User: Which surface does this nanobody cover on its target, a bacterial polymerase beta nucleotidyltransferase domain-containing protein?

Target: MTPQHYPEDQLKADILSIAKKHFDLLTTKIFIFGSRATDKGDDRSDIDLGIESNPPISLDSLQKFKEELDNLNTLYTIDVVNFNQVSSEFNKVASQKKIYLN

Starting nanobody: QVQLVEYGGGSVQAGGYLRLSCVASGSVSRILVAGWYRQAPGKERELVASIFKDGDTFYADSVKGRFTISRDNAKNTVYLQMNSLKPEDTAVYYCAAIWTDRPGETYWGQGTQVTVSS

Predicted starting complex, target first:
């Protein structure tokens, strides 16, 4: 197994497979934002995942989701941001491009 | 545009059964995830059951062993078989779905009433 070059479609599928264990995917939206969403990053950039949910997700579910993501065999650092808790100014800038997984 | 419509609600006595259908109209792809929610008066809406593209299912503890979610992809229909109904199952039932070609968009039905008399 070659852990360093994860196909993008496989990475999205694996993130969703983890997410369904911890969140209601009908009400919790998971998306890529930041440099990877805008094509300003490169293959070595961190992956920024946003989570938005109504009702809000629990801290416990978020932490467990982060822990499972850390176990993925990938070169990427996956940073998770709970968009229910970001400032409106951050949201405005970050939401210029979102690539939804679900 | 896609619309979801629930069918099969009604009144039944405790111990009875009902089968709900959620039919999608419009041009849709494969279901990424679909599910049933319910809301009783004065209570928060709760997820009852969901089914994922890969066939995995989820059930709320209160309905495990009594309710079964299924789908017919050829008919773009999701079902909820509700057996051994109890008065506490009384609620408006809503279906919801996301399709693989429309990520970021959860579609909701308008709901169907289920009433279980003791």
């Amino acid at each position: 197994m070659t852990p360093q070059h994860y196909p993008e479609d496989q990475l999205k599928a694996d993130i969703l497979s983890i997410a369904k264990k911890h969140f209601d995917l009908l009400t919790t939206k998971i998306f890529i934002f930041g440099s990877r969403a805008t094509d300003k990053g490169d293959d070595r950039s961190d992956i920024d995942l946003g989570i938005e949910s109504n009702p809000p997700i629990s801290l416990d579910s978020l932490q467990k989701f982060k822990e499972e993501l850390d176990n993925l065999n990938t070169l990427y650092t996956i940073d998770v941001v709970n968009f229910n808790q970001v400032s409106s100014e951050f949201n405005k800038v970050a939401s210029q491009k979102k690539i939804y997984l679900n | 545009q896609v619309q979801l419509v629930e069918y099969g609600g009604g009144s039944v006595q405790a111990g009875g059964y009902l089968r709900l259908s959620c039919v999608a109209s419009g041009s849709v792809s494969r279901i990424l995830v679909a599910g049933w929610y319910r809301q009783a008066p004065g209570k928060e809406r709760e997820l009852v059951a969901s089914i994922f593209k890969d066939g995995d299912t989820f059930y709320a503890d209160s309905v495990k062993g009594r309710f079964t979610i299924s789908r017919d992809n050829a008919k773009n229909t999701v079902y909820l078989q509700m057996n051994s109904l109890k008065p506490e199952d009384t609620a408006v039932y809503y279906c919801a779905a996301i399709w693989t070609d429309r990520p970021g968009e959860t579609y909701w039905g308008q709901g169907t009433q289920v009433t279980v008399s003791s």

Advisor: It covers the target's helical Lys20, the following loop with Asp24, Leu25 and Leu26, the strand residues Lys29 and Tyr100, and the terminal Asn102. Numbering runs sequentially along each chain, without an antibody scheme. All structures and binding outcomes here are computed estimates, and none has been measured.

User: Say we engineer Ala96→Lys and Glu105→Ser into the binder's CDR3. Ala96 rests on target Leu26, and Glu105 grazes target Lys29. Gain, loss, or no real change in predicted binding?

Advisor: A large loss, with no reliable bound arrangement. A long, charged lysine probably fits poorly against Leu26, though the two mutations are not separated.

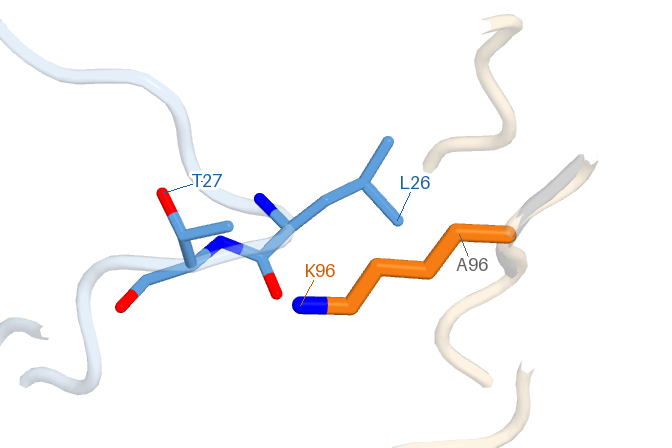
Ala96→Lys overlaid on the earlier pose near target Leu26 and Thr27, with the old side chain gray, the new one orange and target residues blue. Here and below, any dashes link polar atoms that lie close in one sampled model; the text follows the consensus of the predictions, so the two can differ.

User: In CDR2, Phe52 lies against target Lys20 and Leu25. Is Phe52→Tyr an upgrade over the incumbent, our best design so far?

Advisor: No, it's a predicted sideways move, so the starting design stays. Tyrosine touches the same two residues, suggesting that the ring does the work here.

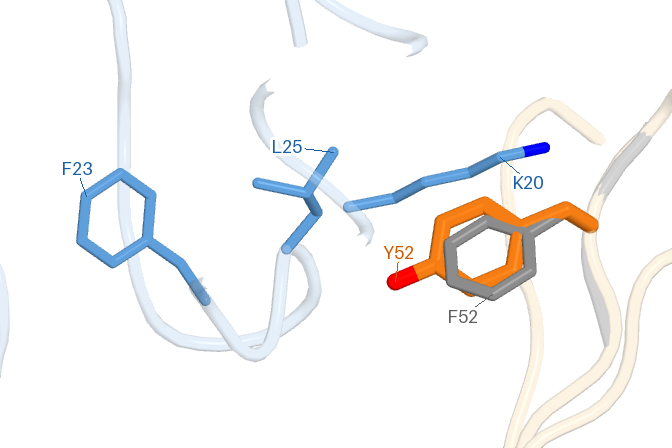
Phe52→Tyr with target Lys20, Phe23 and Leu25.

User: What is the net effect of combining Phe52→Tyr with Val28→Ile and Pro103→Leu? Val28 in CDR1 has no lasting target contact, while Pro103 in CDR3 meets target Tyr100 and Asn102.

Advisor: A large net loss in predicted binding. The mutant cannot be placed confidently, so contacts offer no explanation. Tyr52 alone is tolerated, which points to the other mutations or the combination.

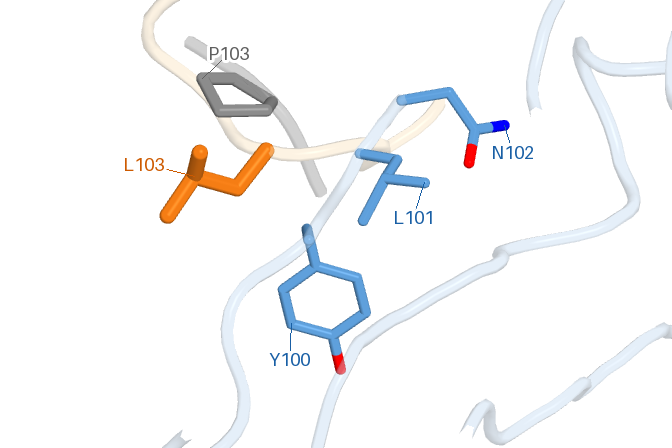
Pro103→Leu overlaid on the earlier pose, with target Tyr100, Leu101 and Asn102.

User: Say we pair Phe52→Tyr with Arg30→Ser in CDR1 and Trp99→Phe in CDR3, two positions without consistent target contact. Gain, loss, or no real change?

Advisor: A predicted gain, and this mutant becomes the incumbent. Tyr52 keeps the same partners, while Ser30 and Phe99 stay out of steady contact. Binder Phe58 now reaches target Lys20, and binder Val33 loses target Leu25. The benefit may come through loop shape, but no single mutation can be credited.

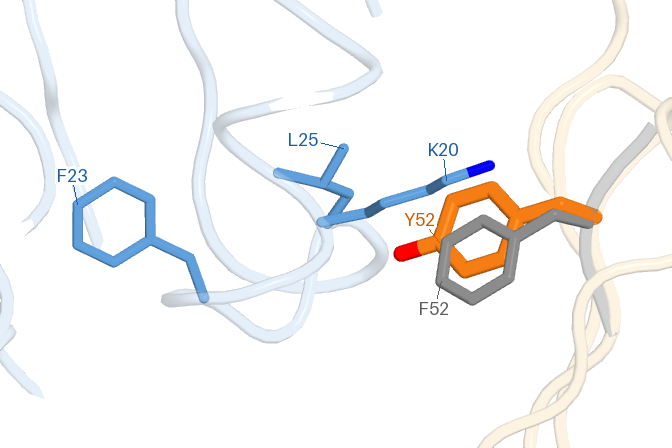
Phe52→Tyr beside target Lys20, Phe23 and Leu25.

User: Is Tyr52→Met with Asp54→Glu and Ile98→Pro an upgrade? Tyr52 touches target Lys20 and Leu25, Asp54 forms a salt bridge with that lysine, and Ile98 in CDR3 contacts target Leu26 and Asn102.

Advisor: No, it's a steep predicted downgrade, with no convincing complex. Proline may distort CDR3, and losing the ring or lengthening the acid could also contribute.

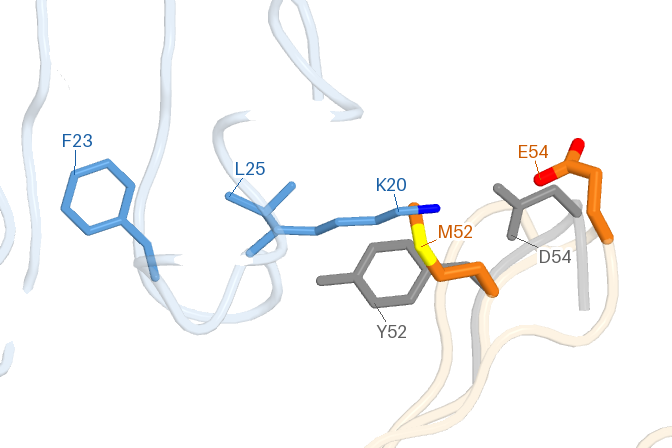
Tyr52→Met and Asp54→Glu overlaid on the earlier pose, with target Lys20, Phe23 and Leu25.

User: What is the net effect of Asp54→Asn alone, at that salt bridge to target Lys20?

Advisor: A net loss in predicted binding. Asparagine makes a hydrogen bond to Lys20 instead. Binder Phe58 also leaves that lysine, and binder Trp108 loses a contact with target Thr27. Since the two side chains are similar in size, the negative charge probably matters.

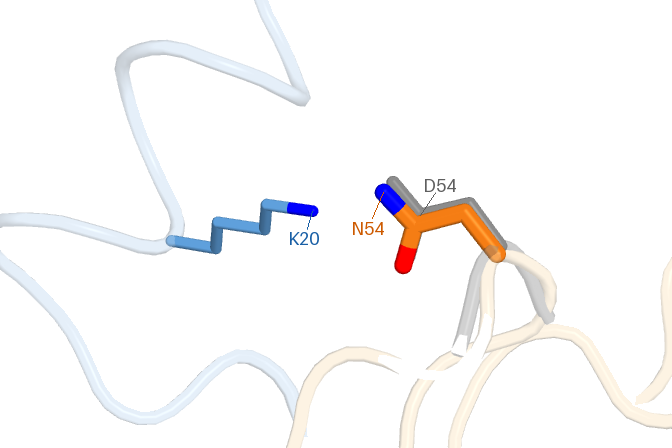
Asp54→Asn with target Lys20.

User: Say we introduce Leu32→Gly, Ile98→Leu and Gly104→Pro. Leu32 in CDR1 touches target Asn102, Ile98 touches it and target Leu26, and Gly104 shares a backbone-to-backbone hydrogen bond with Asn102. Gain, loss, or no real change?

Advisor: A large predicted loss, without a dependable pose. Proline lacks a backbone amide hydrogen and restricts the loop, so it could break that bond, but all three mutations alter neighbours of Asn102.

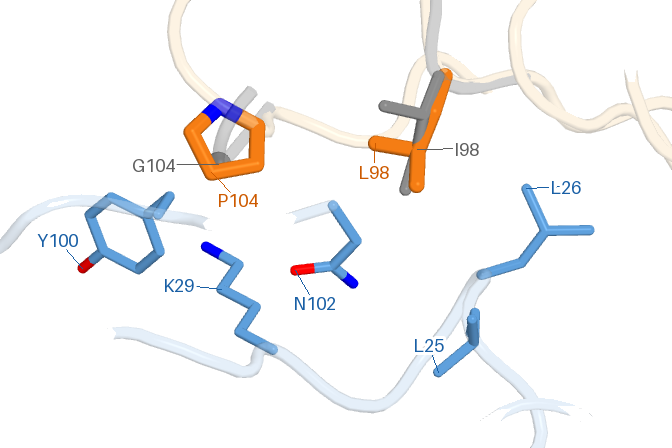
Ile98→Leu and Gly104→Pro with target Leu26, Tyr100 and Asn102.

User: Lys53 in CDR2 makes no persistent contact with the target. Is Lys53→Leu an upgrade?

Advisor: Yes, it's a predicted upgrade, and Leu53 joins the incumbent. It has no regular partner either, so contacts don't explain the result. Removing a positive charge from the loop facing target Lys20 might help.

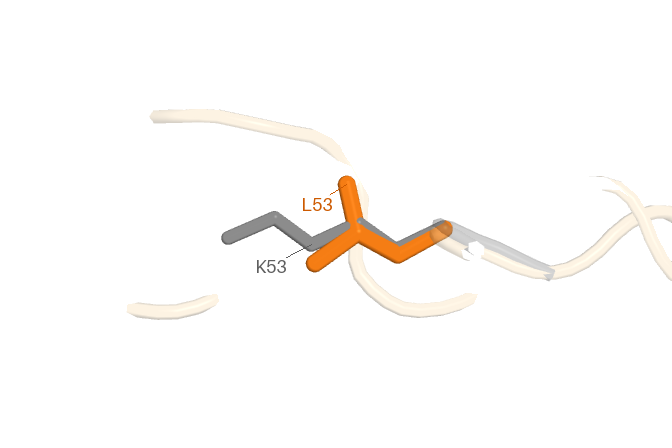
Lys53→Leu, with no target residue close enough to draw.

User: What is the net effect of Asp56→Tyr with Pro103→Leu? Asp56 in CDR2 lies against target Lys20 and forms a salt bridge with it, and Pro103 still meets target Tyr100 and Asn102.

Advisor: A net gain in predicted binding, and both are carried forward. Tyr56 gives up the salt bridge but spans target Lys20 and Lys21, plausibly lying along their hydrocarbon stems. Leu103 keeps proline's partners. Either mutation could supply the gain, and leucine at 103 is evidently acceptable in this setting.

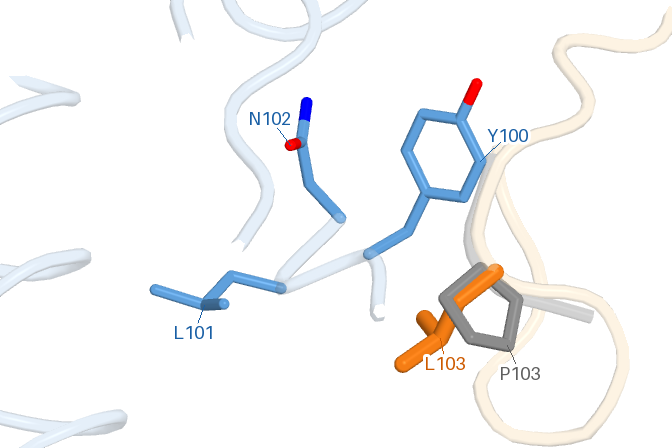
Pro103→Leu with target Tyr100, Leu101 and Asn102.

User: Say we make Gly35→Leu and Tyr56→Val. Gly35 in CDR1 just brushes target Leu26, and Tyr56 covers those two lysines. Gain, loss, or no real change?

Advisor: A large predicted loss. The binder docks differently, with Val56 against target Ser35 and binder Leu35 grazing target Val93. Leucine may crowd the space for Leu26, while valine offers the lysines less surface.

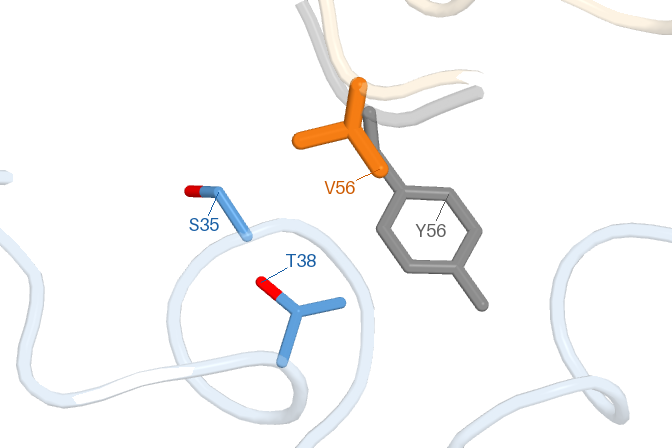
Tyr56→Val with target Ser35 and Thr38, the old binder overlaid on the new pose.

User: Thr106 in CDR3 nestles against target Leu26 and hydrogen-bonds to both its backbone and target Lys29. Is Thr106→Trp an upgrade?

Advisor: No, it's a major predicted downgrade. Tryptophan only leans on Lys29, losing both hydrogen bonds and the Leu26 packing. The site appears to suit a small side chain with a hydroxyl.

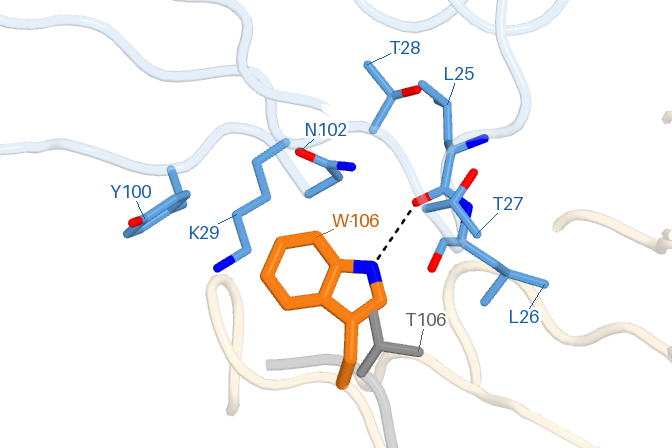
Thr106→Trp with target Leu26, Thr27, Lys29 and their neighbours.

User: What is the net effect of Gly35→Leu with Tyr56→Lys, again changing the residues beside target Leu26 and over target Lys20 and Lys21?

Advisor: A large net loss in predicted binding, with no trustworthy placement. Lys56 could repel the target lysines. Both mutants carrying Leu35 fare badly, which casts suspicion on it, but both also lose Tyr56.

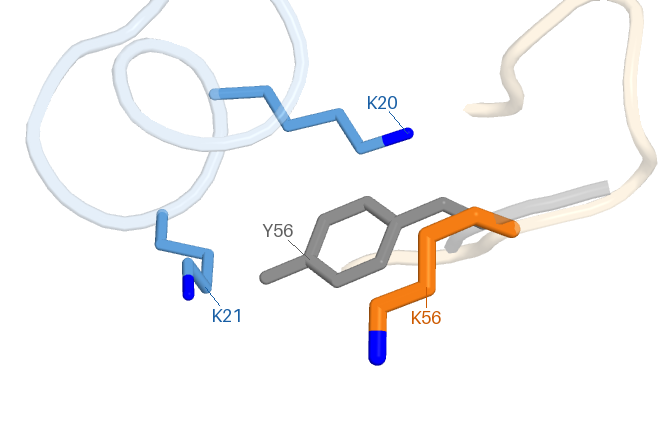
Tyr56→Lys overlaid on the earlier pose, with target Lys20 and Lys21.

User: Say we engineer Tyr52→Phe, Asp54→Ser and Gly104→Ser. These alter the ring on target Lys20 and Leu25, the salt bridge to Lys20, and the backbone partner of target Asn102. Gain, loss, or no real change?

Advisor: A large predicted loss, and no clear bound structure emerges. Removing the remaining salt bridge is a plausible cause, given Asp54→Asn, though the other mutations may add to it.

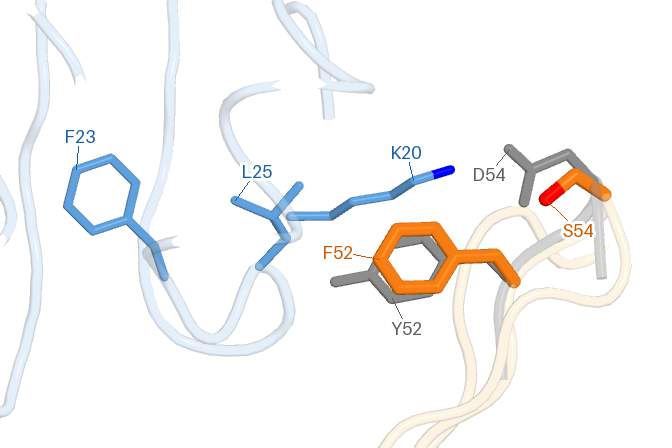
Tyr52→Phe and Asp54→Ser overlaid on the earlier pose, with target Lys20, Phe23 and Leu25.

User: Is Tyr52→Asp with Ile98→Pro an upgrade? Tyr52 sits on target Lys20 and Leu25, and Ile98 on target Leu26 and Asn102.

Advisor: No, it's a severe predicted downgrade, leaving the pose uncertain. Both mutations probably sacrifice hydrophobic packing on the target leucines. As before, Pro98 comes with a lost ring at 52, so their effects cannot be separated.

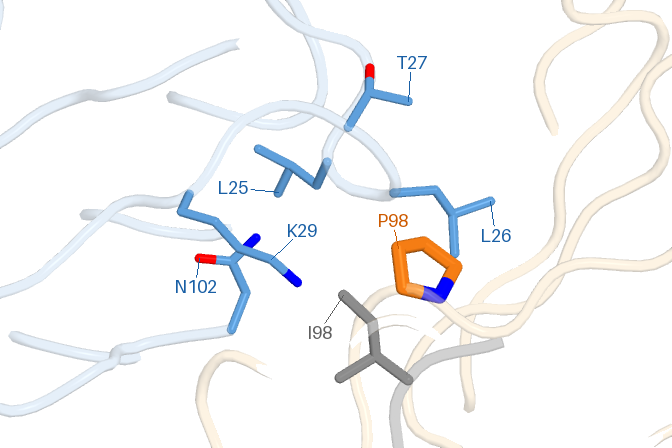
Ile98→Pro overlaid on the earlier pose, with target Leu25, Leu26 and Asn102.

User: What is the net effect of Glu105→Arg with Thr106→Glu? Glu105 skims target Lys29, while Thr106 hydrogen-bonds to that lysine and the backbone of target Leu26.

Advisor: A net loss in predicted binding. Glu106 forms a salt bridge with Lys29 but lets go of Leu26, and Arg105 finds no stable partner. The new charge pair seemingly cannot replace threonine's close fit, although arginine may also cost something.

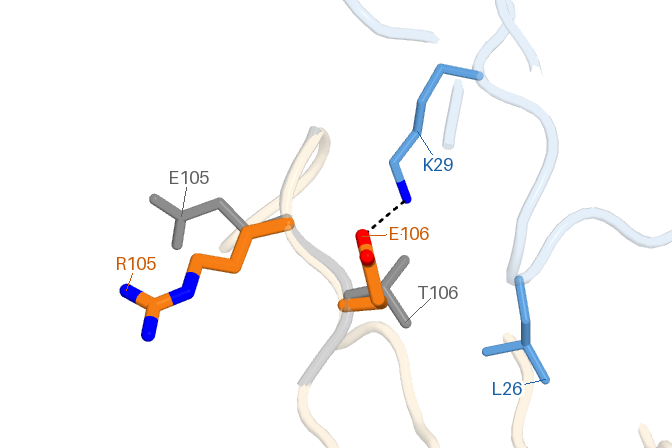
Thr106→Glu and Glu105→Arg with target Leu26 and Lys29.

User: Is Tyr52→Phe alone an upgrade, restoring the original ring against target Lys20 and Leu25?

Advisor: No, it's a predicted downgrade. Phenylalanine keeps both partners, so the contacts don't show why. The two rings perform alike in the starting design, suggesting that the hydroxyl's value depends on the other accumulated mutations.

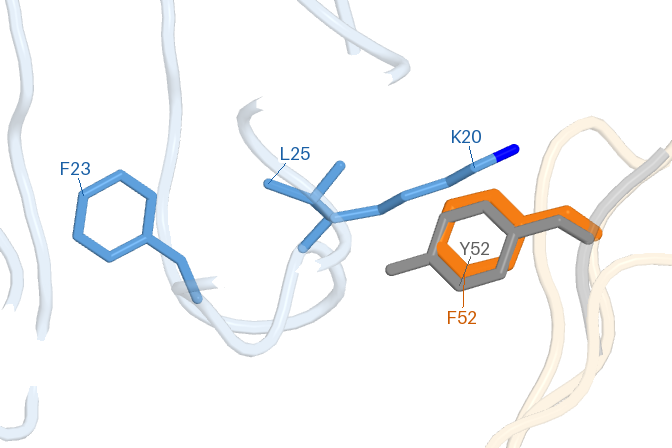
Tyr52→Phe with target Lys20, Phe23 and Leu25.

User: Which design comes out best overall?

Advisor: The incumbent carrying Arg30→Ser, Phe52→Tyr, Lys53→Leu, Asp56→Tyr, Trp99→Phe and Pro103→Leu. Its interface is confidently modelled, and it is predicted to bind far better than the start.

Final nanobody: QVQLVEYGGGSVQAGGYLRLSCVASGSVSSILVAGWYRQAPGKERELVASIYLDGYTFYADSVKGRFTISRDNAKNTVYLQMNSLKPEDTAVYYCAAIFTDRLGETYWGQGTQVTVSS

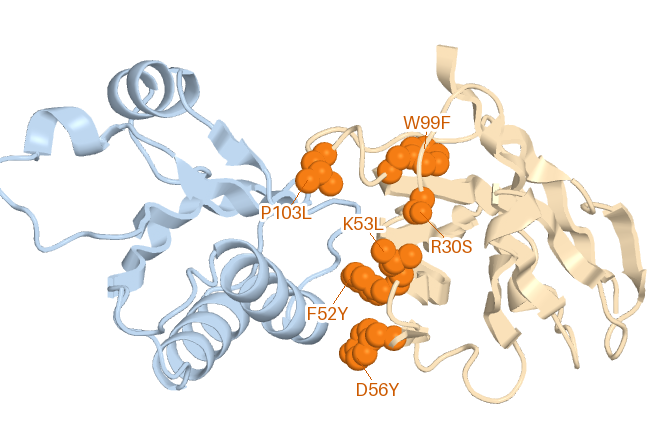
The final complex, with the target pale blue, the binder pale orange and the mutated side chains as orange spheres.

User: What does this target want from a binder?

Advisor: The predictions favor a snug, largely hydrophobic seat for target Leu26, built from binder Val33, Tyr37, Ala96, Ile98 and Thr106. Hydrogen bonds line its rim, from Tyr37 to target Asp24 and from the compact Thr106 to target Lys29 and the Leu26 backbone. Framework Leu47 and Trp108 add packing on target Asp24 and Thr27, respectively.

Around target Lys20, they favor a negative charge at binder position 54 and tyrosine at 52, with Tyr56 extending to target Lys21 and leucine preferred over lysine at 53. Target Asn102 is held by binder Leu32, Ile98, Leu103 and the Gly104 backbone, with Leu103 also covering target Tyr100.

They argue most directly against neutralizing Asp54, putting a bulky ring at 106, or removing the Tyr52 hydroxyl from the improved design. Proline at 98 or 104, lysine at 56 or 96, and leucine at 35 also look risky, though each appears only alongside other mutations.